# Reading a minibinder's interface with a LytTR-type protein

The target is an HTH LytTR-type domain-containing protein from Lachnospiraceae, possibly just one domain of it: MKINQFRDPGLEEDYMDVHYREYNDEIRRILALTESGNTLWGKREGVQSCLSPEEIYYFETVDRKCFACLKEEVYQVEFGIQSAVERFGPLGFVRISKSAAVNVYKVRQLTADMNMRMQLLLDNGEKVVLNRSYKNEFLQFIKERRMQK

The starting design is a helical minibinder of 88 residues: SEEEAERKIEFFKELLEEFRRRIREILEEPEDVLKEVLIRYVEEAYEVIHELTEDKDLRATLFEEGIEFYFDMAELIEEAAEEKRRRQ

The two are predicted to dock like this:
Amino acid sequence: MKINQFRDPGLEEDYMDVHYREYNDEIRRILALTESGNTLWGKREGVQSCLSPEEIYYFETVDRKCFACLKEEVYQVEFGIQSAVERFGPLGFVRISKSAAVNVYKVRQLTADMNMRMQLLLDNGEKVVLNRSYKNEFLQFIKERRMQK
Amino acid sequence: SEEEAERKIEFFKELLEEFRRRIREILEEPEDVLKEVLIRYVEEAYEVIHELTEDKDLRATLFEEGIEFYFDMAELIEEAAEEKRRRQ
Repeated sequence: MKINQFRDPGLEEDYMDVHYREYNDEIRRILALTESGNTLWGKREGVQSCLSPEEIYYFETVDRKCFACLKEEVYQVEFGIQSAVERFGPLGFVRISKSAAVNVYKVRQLTADMNMRMQLLLDNGEKVVLNRSYKNEFLQFIKERRMQK
Repeated sequence: SEEEAERKIEFFKELLEEFRRRIREILEEPEDVLKEVLIRYVEEAYEVIHELTEDKDLRATLFEEGIEFYFDMAELIEEAAEEKRRRQ
């Protein structure tokens, strides 16, 4: 592994670029050392980026892969929906279906469709479905956060 | 103020109770008609939430009420549609 270091007092914040040919256990361990409570790693087009959970609109599982969906970009993450809810529940993430969790602070509007599903319109124009089976969990999450304020 | 927020919540609950009542009055209509009415009421509820407040926490409270309303009415419409099919 090759490592270059540069001191740059003009930076607004410290950063690190990690370039790899294959995402393996060594790379995963290195990236894990850089994780904090408010950061996580996401992959897009083979490149790992540090994501802020506050910028994520929702997590969704497609074909057994979990994605973090931001305002305009989608990144693959190395954890599932249950882990996302456990880690980022304090930041407003709640499960809305077996395959999705939403950031309640990104929900702009309620709407419904002819299939009697509640759709949540997000600030970025996307819609996600609140599944009936998750209604009570969603409502309890909202109630608990209102009381904690 | 807390009193102002409580008044807005009560106003919104009363609006939703009126929507519930109107849906119950038309339960004999075809299921698609009932669904369209419910969709319209959900849209109106959103507009009212938006007009009542810019406060994020109050909007969350009002959204909670709207979600309860939606699922209650969706269940009622489905039950009514099943009953109508059994009568045929």

The target site combines strands, loops and helices. A strand runs from R108 to D113, followed by a loop bearing M114. The strand residues L110, M116, M118, L120 and L130 offer nonpolar surface, while a helical stretch mixes nonpolar F138, L139 and I142 with positively charged R132, K135 and R146.

All structures and binding effects described here are computed, not measured. Each step makes one replacement in the incumbent, the best design so far. The first incumbent is the starting design, which the model cannot place reliably on the target.

## Step 1: K56→E

In this model, K56→E appears to leave the binder no better or worse at binding the target. The replacement reverses a charge on binder helix 3. Neither version settles into a dependable pose, so there are no contacts to interpret. The starting design remains the incumbent.

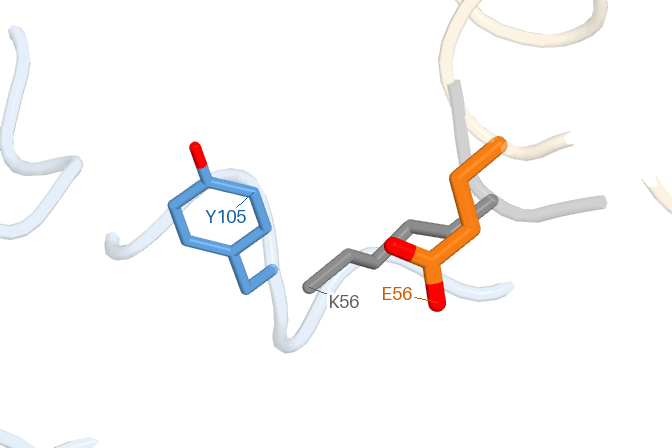
K56→E with target Y105, showing the old side chain in gray, the new one in orange and the target residue in blue. Throughout, dashed lines are the polar contacts of just the one model drawn; the discussion ignores those that don't recur across predictions.

## Step 2: E36→N

E36→N on the binder leaves predicted binding flat against the incumbent. Exchanging an acid on helix 2 for a shorter, neutral amide leaves the binder's placement uncertain. E36 stays.

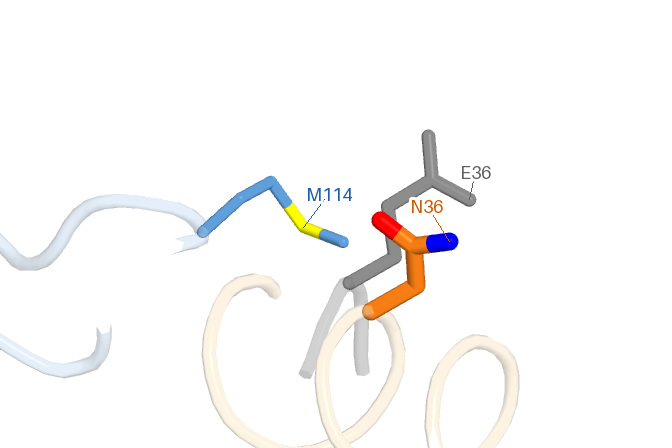
A close-up of E36→N with target M114.

## Step 3: Y46→N

Predicted binding by the Y46→N variant far surpasses that of the incumbent. The binder now has a well-defined pose, in which N46 on helix 2 rests against target Q109 and L110 and hydrogen-bonds to the L110 backbone. A compact amide suits a strand's exposed backbone groups, whereas tyrosine's ring probably prevents a close approach. This variant becomes the incumbent.

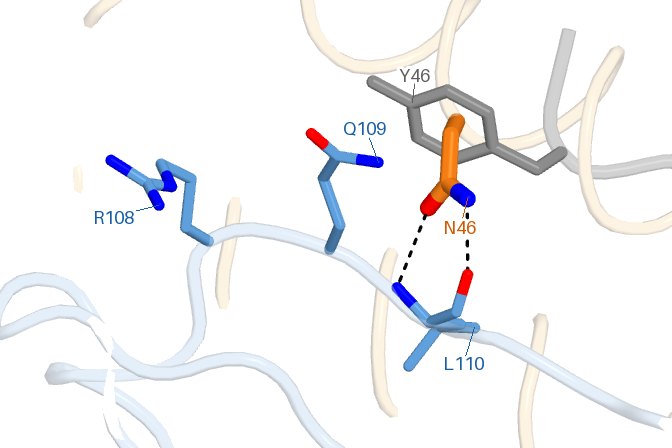
Y46→N with target R108, Q109 and L110.

## Step 4: E75→L

Relative to the incumbent, E75→L does essentially nothing to modelled binding. E75 on binder helix 3 forms a salt bridge with target K135, while leucine finds no lasting partner. The bridge may be worth little, as is common for charge pairs exposed to water, or contact shifts elsewhere may offset its loss. E75 is kept.

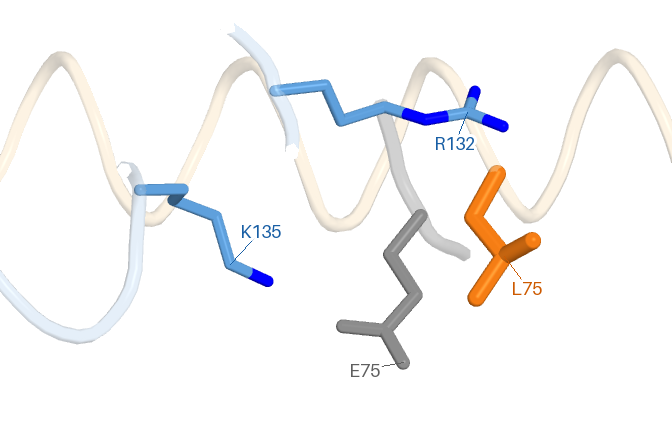
E75→L with target R132 and K135.

## Step 5: K13→R

In this model, K13→R appears to make the binder neither better nor worse at binding. K13 on binder helix 1 lies near the similarly charged target R146. Arginine keeps both the charge and the proximity, so any repulsion presumably persists. The incumbent is unchanged.

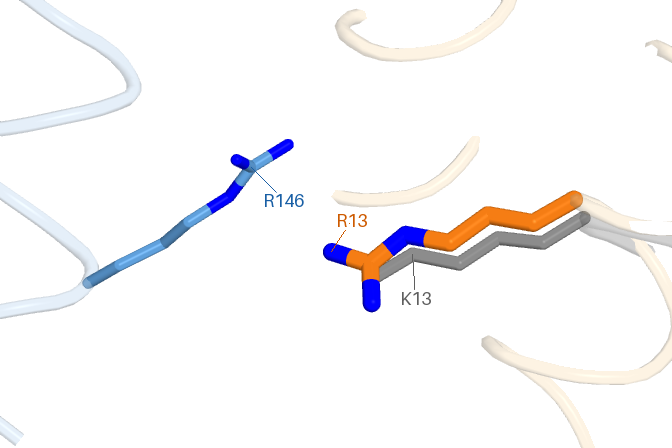
A close-up of K13→R with target R146.

## Step 6: I67→M

I67→M on the binder sends predicted binding sharply down against the incumbent. From helix 3, I67 touches target L110, L120, L130 and F138, a nonpolar cluster spanning strands and a helix. Methionine retains only L110 and F138. Both side chains are hydrophobic, so shape is the likely problem: a long, flexible chain may fit less snugly than a compact, branched one. I67 stays.

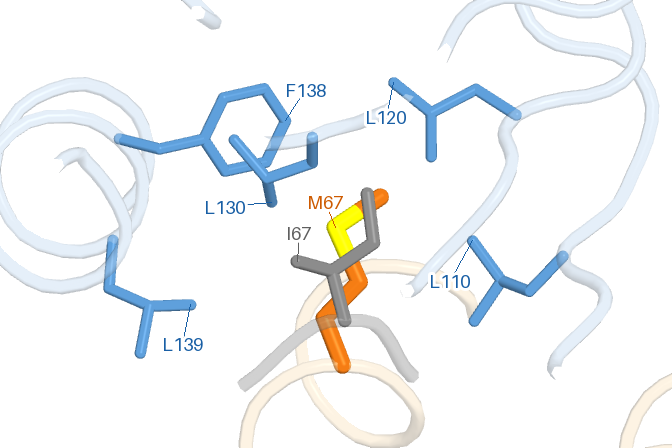
I67→M with target L110, L120, L130, F138 and L139.

## Step 7: K35→Y

Computed binding by the K35→Y variant trails that of the incumbent. K35 on binder helix 2 lies against target M114 and M116 and hydrogen-bonds to the M114 backbone. Tyrosine still touches both methionines but loses the bond, and binder D32 also loses contact with M114. A rigid ring may be unable to bring a donor to this loop as lysine does. K35 is retained.

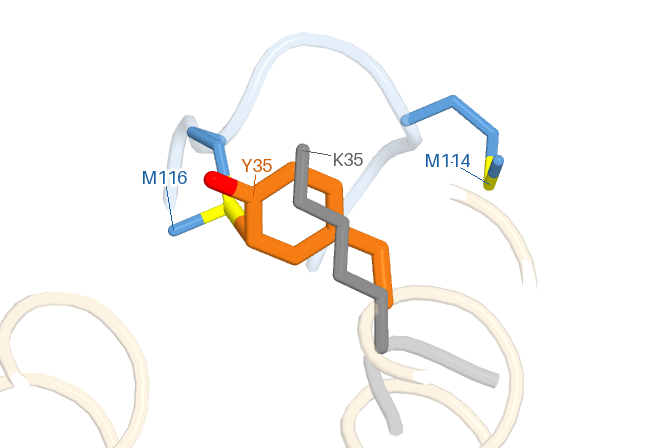
K35→Y with target M114 and M116.

## Step 8: N46→W

Relative to the incumbent, N46→W greatly reduces predicted binding. Tryptophan touches target R108 as well as Q109 and L110, but the hydrogen bond to the L110 backbone disappears. Binder V42 also parts from target L110, and binder H50 loses its bond to the target R108 backbone. As with the original tyrosine, a bulky ring probably keeps helix 2 from seating along the strand. N46 stays.

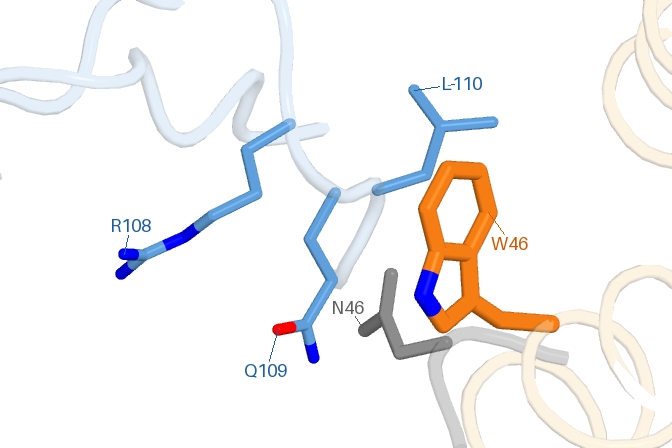
N46→W with target R108, Q109 and L110.

## Step 9: V42→Y

In this model, V42→Y appears to leave the binder far worse at binding the target. V42 sits one turn from N46 on binder helix 2 and rests on target L110. With tyrosine, the binder can no longer be placed reliably. Crowding is a plausible cause, although there are no dependable new contacts to confirm it. The incumbent keeps V42.

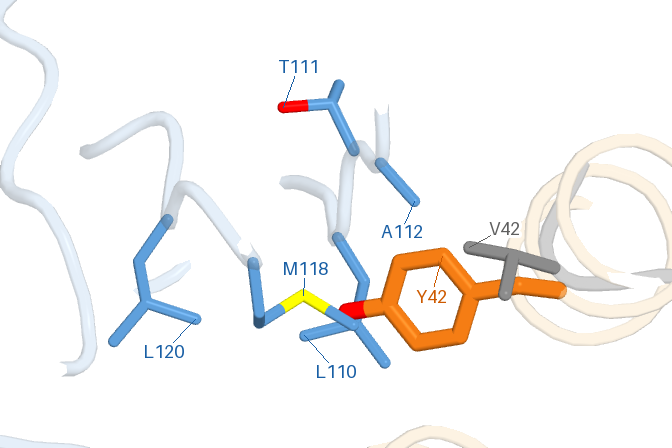
The V42→Y variant laid onto the earlier design's pose, with target L110, T111, A112, M118 and L120.

## Step 10: Y70→F

Y70→F on the binder moves predicted binding up against the incumbent. Y70 on helix 3 contacts target A112, M116 and M118 and hydrogen-bonds to the backbone of M116 and R117. Phenylalanine gives up those bonds, keeps the packing and extends it to R117, while binder I39 gains contact with target M116. Burying a hydroxyl means stripping away its water, and here the bonds may not repay that cost. The new incumbent carries Y46→N/Y70→F.

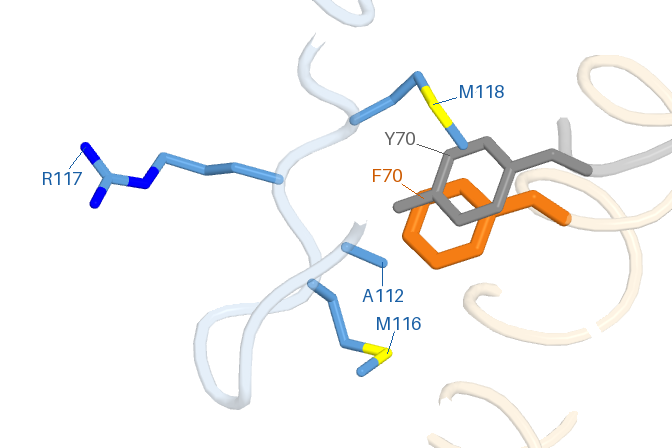
Y70→F with target A112, M116, R117 and M118.

## Step 11: D57→R

Modelled binding by the D57→R variant resembles that of the incumbent. D57 on binder helix 3 hydrogen-bonds to target Y105, and arginine does likewise while also leaning against it. A tyrosine hydroxyl can both donate and accept hydrogen bonds, which may explain why either charge is tolerated. D57 stays.

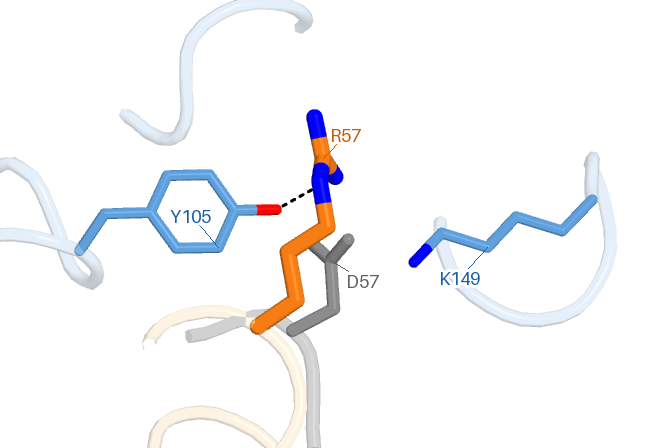
D57→R with target Y105 and K149.

## Step 12: F71→A

Relative to the incumbent, F71→A reduces computed binding. The ring on binder helix 3 reaches target M118, L130, R132 and K135, whereas alanine reaches only K135. Phenylalanine can cover both nonpolar residues and the hydrocarbon stems of charged ones, and contacts gained elsewhere apparently cannot replace that coverage. F71 is kept.

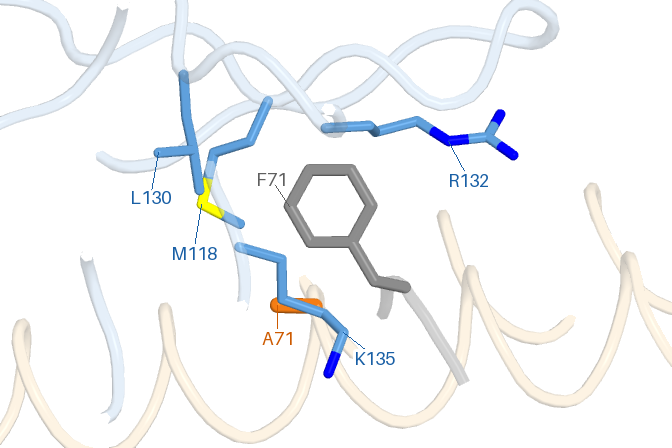
F71→A with target M118, L130, R132 and K135.

## Step 13: F63→R

In this model, F63→R appears to leave binding about where it was. F63 on binder helix 3 lies along target V107, R108, Q109 and L110. Arginine keeps the packing against V107 and L110 and adds hydrogen bonds to the backbone of V107 and R108. The polar gains seem to balance the lost packing. F63 remains in the incumbent.

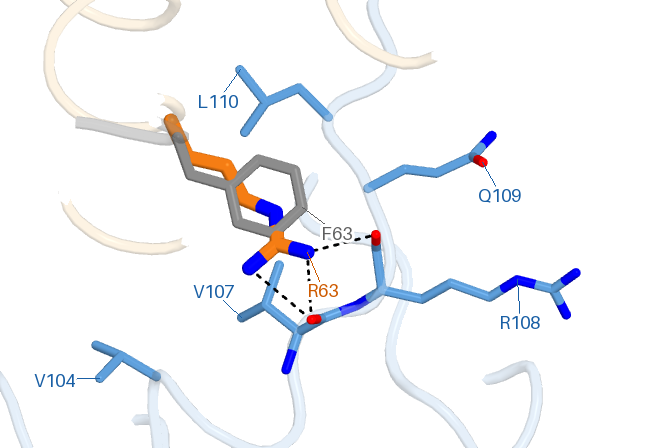
F63→R with target V104, V107, R108, Q109 and L110.

## Step 14: E64→A

E64→A on the binder lifts predicted binding above the incumbent's. E64 on helix 3 touches target L139, I142 and K143, while alanine touches only I142. Elsewhere, binder I67 gains target M118, and binder E6 forms a salt bridge with target R146. Removing a charge from beside nonpolar residues may help, as may alanine's strong helix preference. The incumbent now carries Y46→N/E64→A/Y70→F.

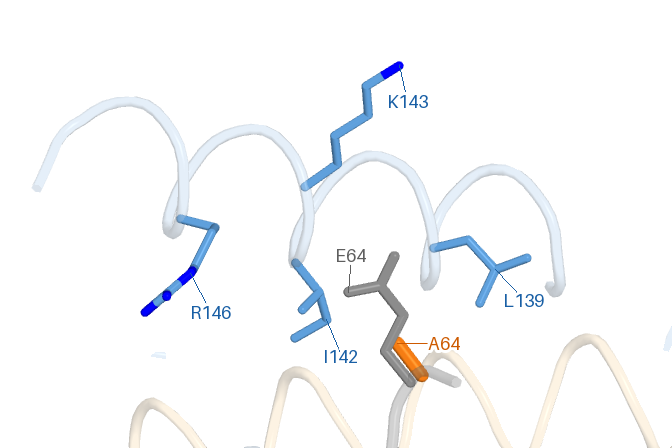
E64→A with target L139, I142, K143 and R146.

## Step 15: D57→E

Predicted binding by the D57→E variant is similar to that of the incumbent. Both acids hydrogen-bond to target Y105, form a salt bridge with target K149 and rest against both residues. The position apparently has room for the extra methylene group. D57 is retained.

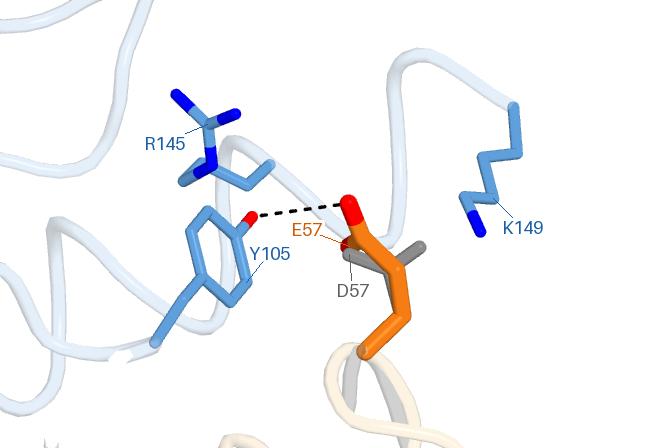
D57→E with target Y105, R145 and K149.

## Step 16: I67→V

Relative to the incumbent, I67→V does essentially nothing to computed binding. Valine loses target M118 but keeps L110, L130, F138 and L139. Unlike methionine, it branches next to the backbone as isoleucine does, which supports the inference that this cluster prefers a compact, branched shape. I67 stays.

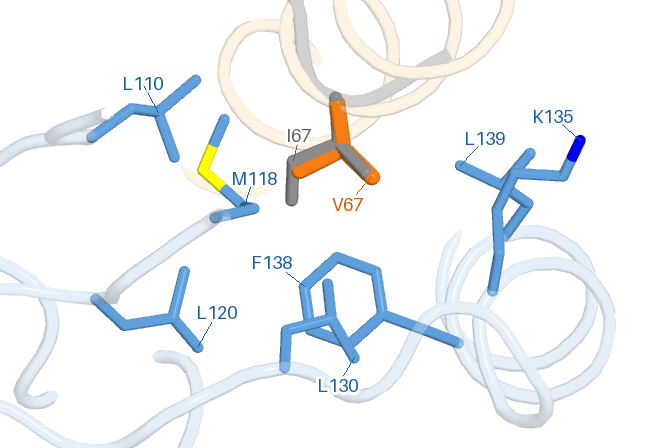
I67→V with target L110, M118, L120, L130, K135, F138 and L139.

## Step 17: K35→R

In this model, K35→R appears to leave the binder no better or worse at binding. Arginine reproduces lysine's packing against target M114 and M116 and its hydrogen bond to the M114 backbone. Set beside the tyrosine result, this suggests that a long, flexible, positively charged donor suits the position. The incumbent keeps K35.

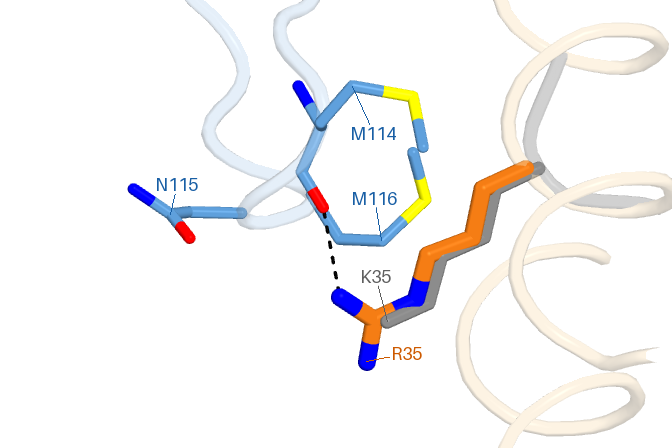
K35→R with target M114, N115 and M116.

## Step 18: E2→Y

E2→Y on the binder leaves predicted binding level with the incumbent's. E2 on helix 1 forms a salt bridge with target R146, while tyrosine makes no persistent target contact. Binder E6 also pairs with R146, which may make E2 dispensable. The replacement is not carried forward.

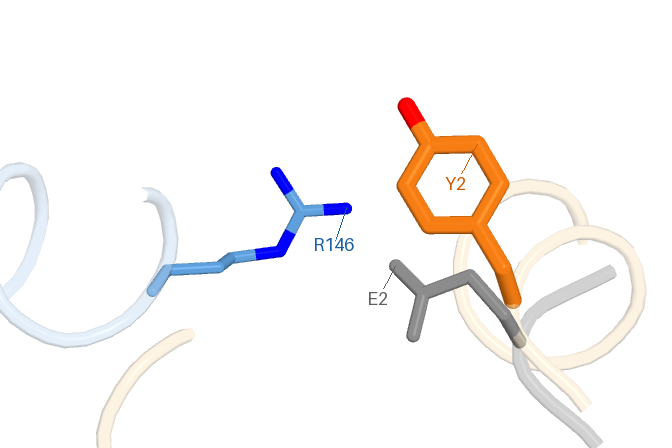
A close-up of E2→Y with target R146.

## The best design in the series

The Y46→N/E64→A/Y70→F design ranks highest. Its interface is modelled with confidence, and it is predicted to bind far better than the start.

Its sequence is: SEEEAERKIEFFKELLEEFRRRIREILEEPEDVLKEVLIRYVEEANEVIHELTEDKDLRATLFAEGIEFFFDMAELIEEAAEEKRRRQ

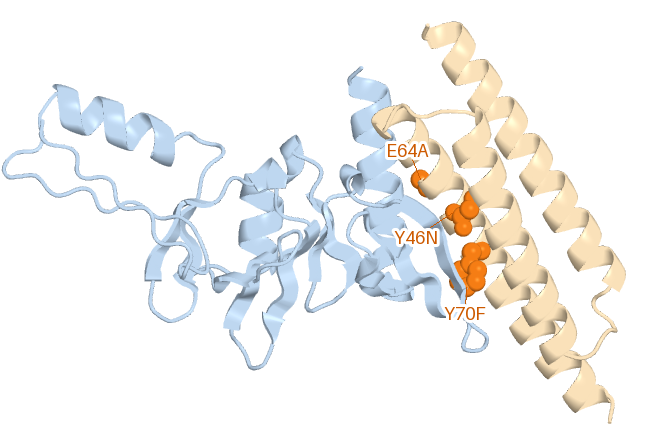
The whole final complex, with the target in pale blue, the binder in pale orange and the side chains that differ from the start as orange spheres.

## What this target wants from a binder

On binder helix 2, the predictions favor compact side chains facing target L110: valine at 42, and asparagine at 46 to hydrogen-bond with the strand's backbone. At binder position 35, they favor lysine or arginine, either of which reaches the backbone of target M114.

On binder helix 3, they favor a well-fitted nonpolar face. Position 67 suits isoleucine or valine against target L110, L130 and F138. Phenylalanines at 70 and 71 cover the surface around target M118, and alanine is preferred to glutamate at 64, beside target I142.

Binder positions 2, 13, 57, 63 and 75 tolerate the replacements tried, and the salt bridges from 2 and 75 each appear expendable. Positions 36 and 56 are varied only in a binder with no reliable pose, so their preferences remain open.

The predictions argue against large aromatics at binder positions 35, 42 and 46, methionine at 67, a ring hydroxyl at 70 and trimming 71 to alanine. Overall, they favor a binder that sits close to the target's strand backbone and matches the shape of the nonpolar surface beside it.